Substitutions in a minibinder against a DUF4433 domain-containing protein

A proline, the second of a consecutive pair in a loop, marked the binding site on the target, a DUF4433 domain-containing protein from a viral metagenome. All structures and binding effects described here were computed, not measured.

Target sequence: MRIKLYHFTSRHHIRGCIKEGLKFGHIPVSIDPPKIIPGYQWLTKNKSFEQEWEKYSSLKYRRNYYQITIIIPKKYQKNLYKWLFFCKNTTNPEIINASKTLNMFGDPHKWYIYRGIVSPDWFVKVNINPEYTKSGRGLRIW

Starting binder, 65 residues: MDKFEEALKKLREYVSDPEIQEILFNGTYDEVLDVFEEFFRKYASDLPKEDRQKLFVIFMLGYFN

Each mutant was made from the incumbent, the best design up to that point, and compared with it. Substitutions were always in the binder.

1. Leucine in place of Gln53, with asparagine in place of Phe56, was predicted to disfavor complex formation. In helix 4, Gln53 had touched target Ile31 and Thr101, and Phe56 had covered target Pro28, Ser30, Ile31 and Pro34. The mutant had no reliable pose. Losing the ring was a plausible cause, though the substitutions were not separated.

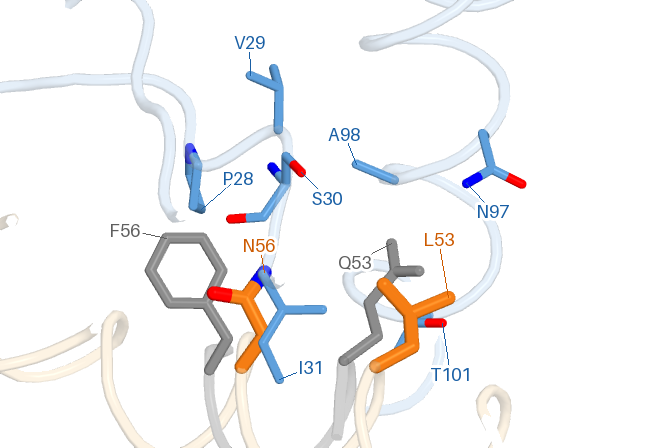
Leucine at 53 and asparagine at 56 near target Pro28, Ile31 and Thr101, with old side chains gray, new ones orange and target residues blue. Each close-up shows one of several predicted models, with close polar atoms joined by dashes; some don't hold up in repeat predictions, and the text doesn't count them.

2. Relative to the incumbent, serine in place of Tyr29 was predicted to bind worse. This helix 3 tyrosine had hydrogen-bonded to the backbone of target Phe24 and Gly25 and rested against target Phe24, Ile36 and Pro38. Serine kept a hydroxyl but presumably lacked the reach and ring surface, and the binder could not be placed with confidence.

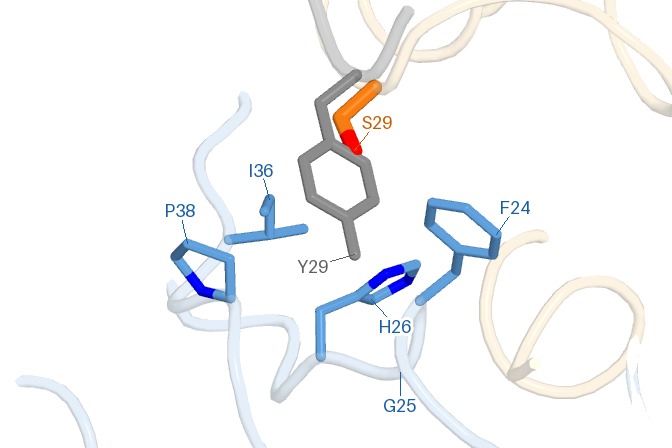
Serine in place of Tyr29, near target Phe24, Gly25, Ile36 and Pro38.

3. Proline in place of Leu33 was a setback for predicted binding. The leucine had lain against target Pro34 and Ile36. No dependable pose emerged, perhaps because proline both removed that nonpolar contact and distorted helix 3.

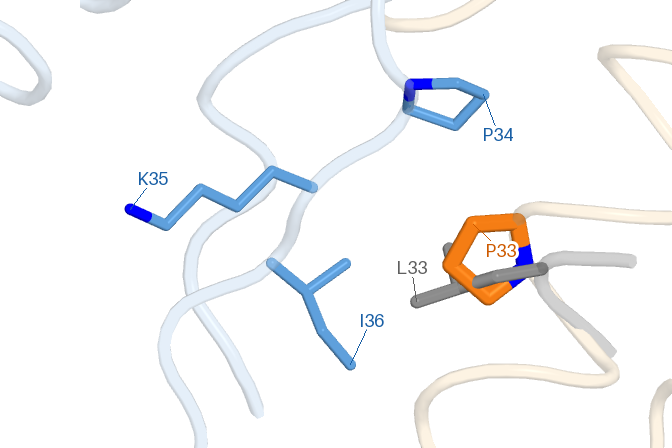
Proline in place of Leu33, near target Pro34 and Ile36.

4. Leucine in place of Arg52 likely left complex formation unaffected, as modelled. It kept the helix 4 contact with target Ile31 but lost the salt bridge to target Asp32, while binder Arg12 gained a hydrogen bond to the backbone of target Lys55. The salt bridge appeared dispensable, but the incumbent stayed.

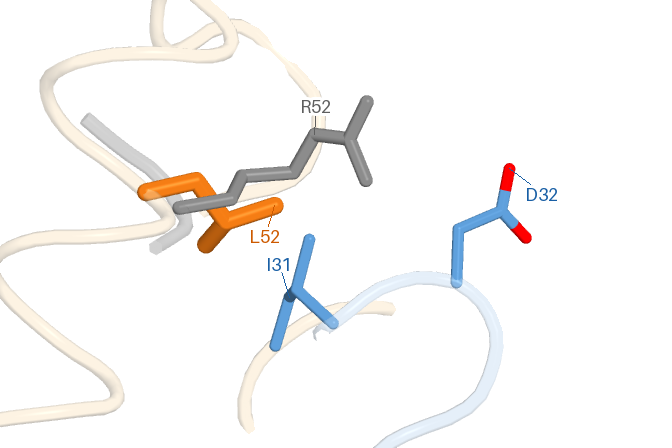
Leucine in place of Arg52, near target Ile31 and Asp32.

5. Aspartate in place of Gln21, with phenylalanine in place of Leu33, was expected to bind worse than the incumbent. Gln21, in helix 2, had touched target Lys60, and Leu33 had met target Pro34 and Ile36. The ring may have been too bulky, but with the pose uncertain, neither substitution could be singled out.

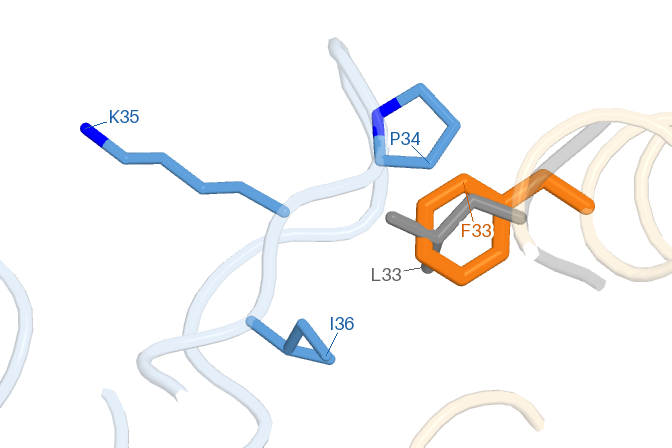
Phenylalanine in place of Leu33, near target Pro34 and Ile36.

6. Introduced into helix 4, leucine in place of Ile58 was neutral for predicted binding and was not kept. Both isomers lay against target Tyr56 and Phe105, suggesting that these rings accepted either branching pattern. New contacts from binder Arg12 and Lys54 brought no evident benefit.

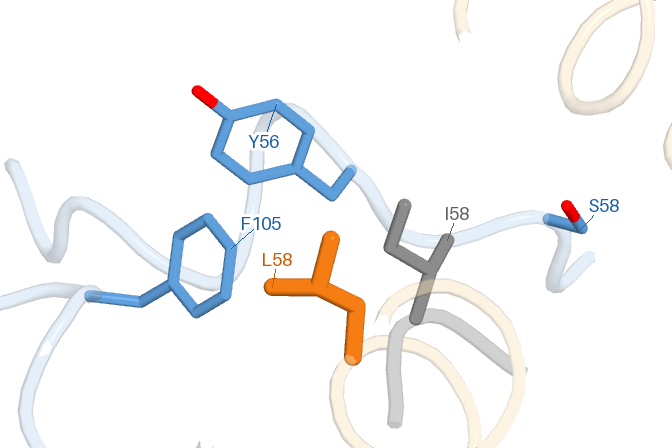
Leucine in place of Ile58, near target Tyr56 and Phe105.

7. Proline in place of Phe25, with methionine in place of Phe56, was computed to disfavor complex formation. Phe25 had packed against target His12, His13, Leu59 and Tyr61, and Phe56 against the stretch from target Pro28 to Pro34. No credible pose remained. The loss of either ring, or proline straining helix 2, could have been responsible.

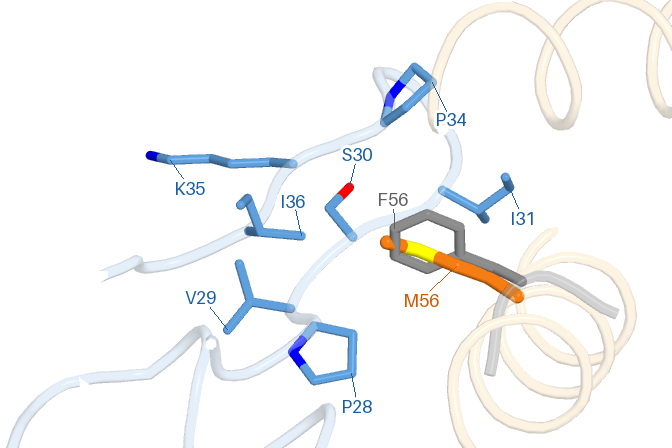
Methionine in place of Phe56, near target Pro28, Ile31 and Pro34.

8. Compared with the incumbent, glutamate in place of Leu33 probably bound worse, by prediction, and its placement was unresolved. A carboxylate seemed a poor partner for nonpolar target Pro34 and Ile36. Together with the proline and phenylalanine mutants, this suggested a need for a medium-sized, helix-compatible hydrophobic residue.

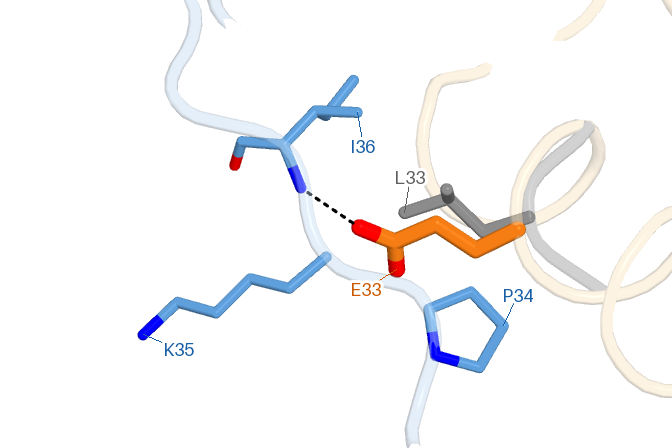
Glutamate in place of Leu33, near target Pro34 and Ile36.

9. Glutamate in place of Gly62, with arginine in place of Phe64, improved predicted binding, and both entered the incumbent. At the end of helix 4, glycine had offered only a backbone hydrogen bond to target Arg63. Glutamate hydrogen-bonded to target Ser57 and the backbone of target Ser58 and Leu59. In the binder's tail, Phe64 had touched target Trp42, whereas arginine only grazed target His13. The contacts pointed toward glutamate, but this mutant could not apportion the gain.

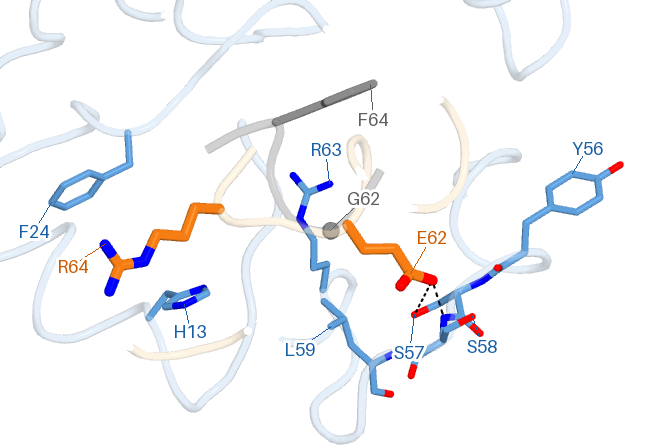
Glutamate at 62 and arginine at 64, near target His13, Ser57, Ser58 and Leu59.

10. Tryptophan in place of Phe36, with glycine in place of Glu37, was predicted to disfavor complex formation. Both original residues had touched target Pro34. Tryptophan still did, but glycine made no lasting contact and may have loosened helix 3. Binder Tyr29 also lost its packing against target Phe24, and binder Arg52 its salt bridge.

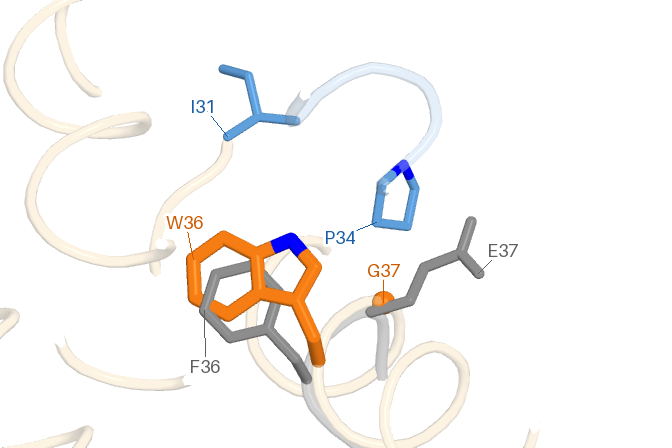
Tryptophan at 36 and glycine at 37, near target Ile31 and Pro34.

11. Relative to the incumbent, methionine in place of Leu61 was expected to bind about the same. It preserved the helix 4 contact with target Trp53, reached target Phe105 and made a backbone hydrogen bond to target Arg63. A flexible nonpolar chain apparently served no better than leucine, which stayed.

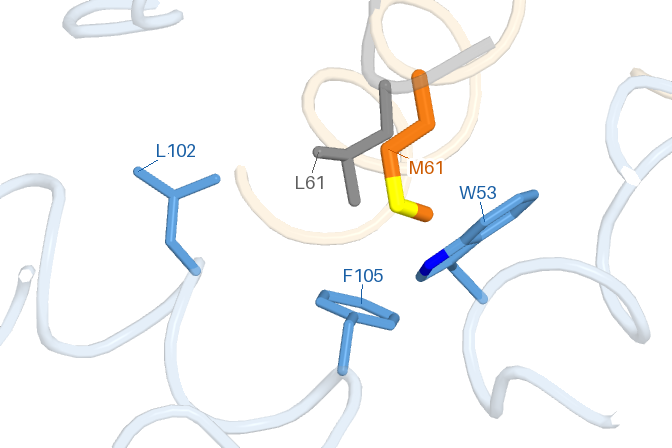
Methionine in place of Leu61, near target Trp53 and Phe105.

12. Introduced into helix 1, asparagine in place of Ser16 was an improvement for modelled binding and was carried forward. Serine had made no persistent contact, whereas the longer amide hydrogen-bonded to the backbone of target Ser58 and Lys60. This apparently outweighed the contacts that binder Gln21, Leu24 and Phe25 lost along the same loop, perhaps helped by new backbone hydrogen bonds from binder Glu62 and Asn65.

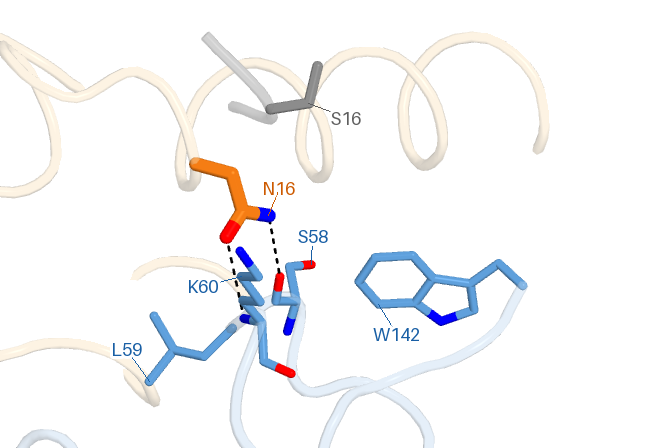
Asparagine in place of Ser16, near target Ser58, Lys60 and Trp142.

13. Glutamate in place of Leu61 strongly disfavored complex formation in the prediction. In this incumbent, the leucine lay against target Tyr56 and made a backbone hydrogen bond to target Arg63. The mutant gave no trustworthy pose. Since methionine had been tolerated, the likely cost was burying a charge among aromatic rings.

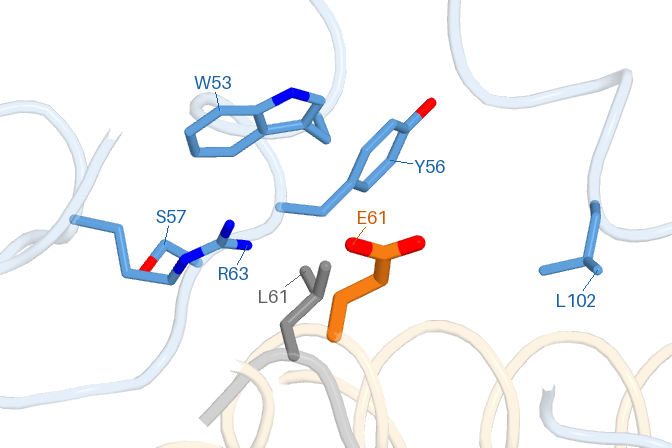
Glutamate in place of Leu61, near target Trp53, Tyr56 and Arg63.

14. Relative to the incumbent, phenylalanine in place of Gln53 was predicted to bind far better, and it was adopted. Glutamine had by then touched only target Ile31. The ring spread across target Pro28, Val29, Ser30, Ile31, Ala98 and Thr101, apparently filling a largely nonpolar hollow between strand and helix. The earlier leucine here had been paired with the loss of Phe56, so it said little about smaller hydrophobic residues.

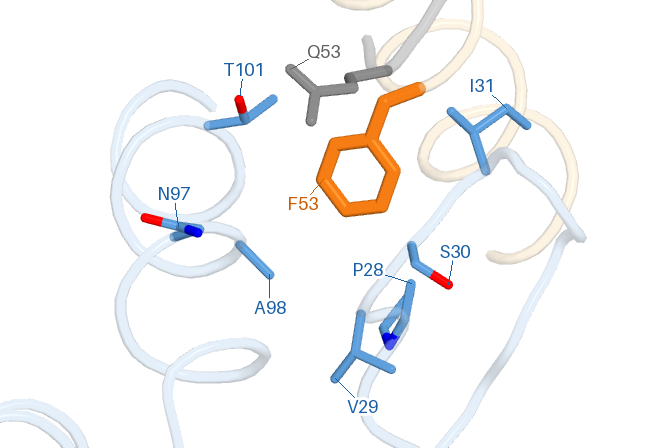
Phenylalanine in place of Gln53, near target Pro28, Ile31, Ala98 and Thr101.

15. Glycine in place of Glu62 was a large setback for predicted binding. The hydrogen bonds to target His13, Ser57 and Ser58 vanished, leaving a backbone bond to target Tyr61, and binder Phe25, Tyr29 and Leu61 lost packing. This reversion isolated the value of Glu62, which probably anchored the target loop and may also have steadied helix 4.

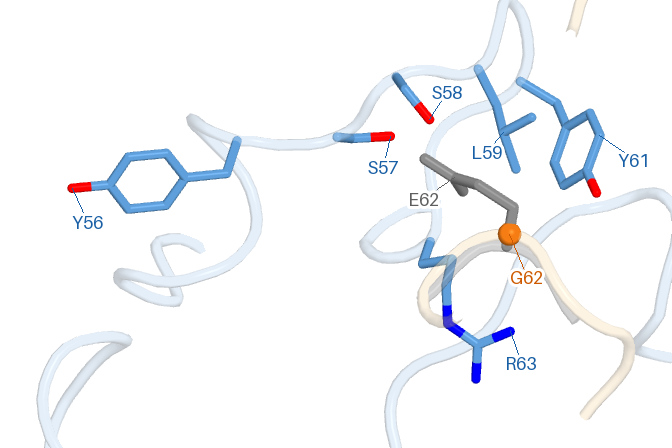
Glycine in place of Glu62, near target Ser57, Ser58, Leu59 and Tyr61.

16. Lysine in place of Arg52, with leucine in place of Phe56, was computed to strongly disfavor complex formation. Lysine touched target Ile31 instead of pairing with target Asp32. Leucine kept target Ile31 and Pro34 but no longer reached target Pro28, Lys35 or Ile36. As the salt bridge had earlier seemed dispensable, the lost ring was the likelier cause.

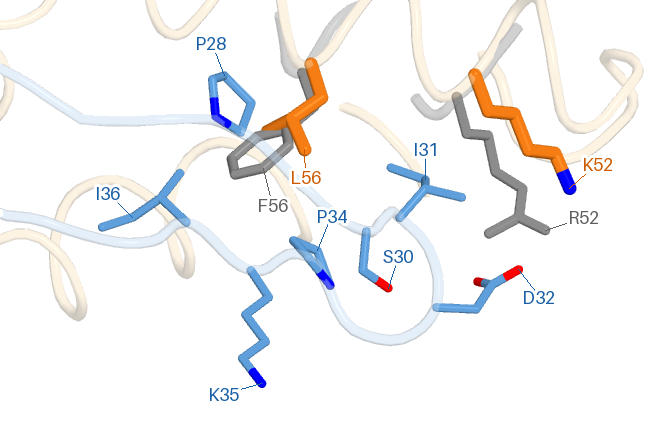
Lysine at 52 and leucine at 56, near target Pro28, Ile31, Asp32 and Pro34.

17. Lysine in place of Arg52, with methionine in place of Leu61, was expected to bind much like the incumbent, which was retained. Lysine again traded target Asp32 for Ile31, while methionine kept target Tyr56 and added target Phe105. Tolerance of lysine here further implicated position 56 in the preceding result.

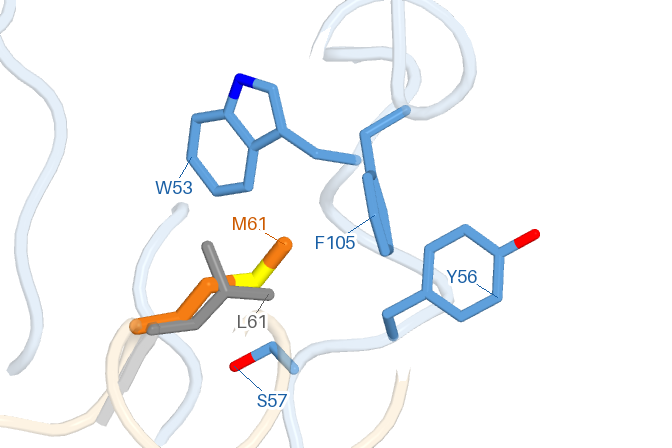
Methionine in place of Leu61, near target Tyr56 and Phe105.

The best design was mutant 14, carrying Asn16, Phe53, Glu62 and Arg64. It had a confidently modelled interface and was predicted to bind far better than the start. Arg64 now formed a salt bridge with target Glu20, though its contribution was never isolated.

Final sequence: MDKFEEALKKLREYVNDPEIQEILFNGTYDEVLDVFEEFFRKYASDLPKEDRFKLFVIFMLEYRN

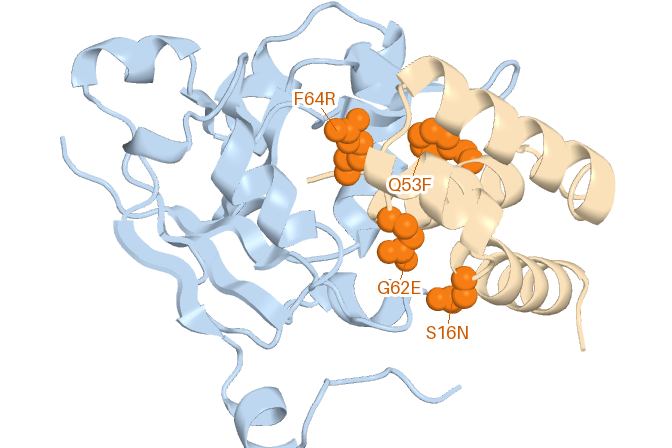
The final complex, with the target pale blue, the binder pale orange and side chains differing from the start as orange spheres.

The predictions favored broad nonpolar cover from target Pro28 to Pro38, supplied by the binder's Phe53, Phe56, Leu33 and Tyr29, whose hydroxyl could also reach the target backbone. They favored hydrogen bonds to the loop from target Ser57 to Lys60, made by binder Asn16 and Glu62. Against the target's aromatic residues, binder position 58 accepted isoleucine or leucine, and 61 leucine or methionine; 52 did not need its salt bridge. The predictions argued against glutamate at 33 or 61, proline at 33, serine at 29 and glycine at 62. On the weaker evidence of paired substitutions, they also discouraged removing the ring at 56 or 25, adding one at 33, or placing glycine at 37.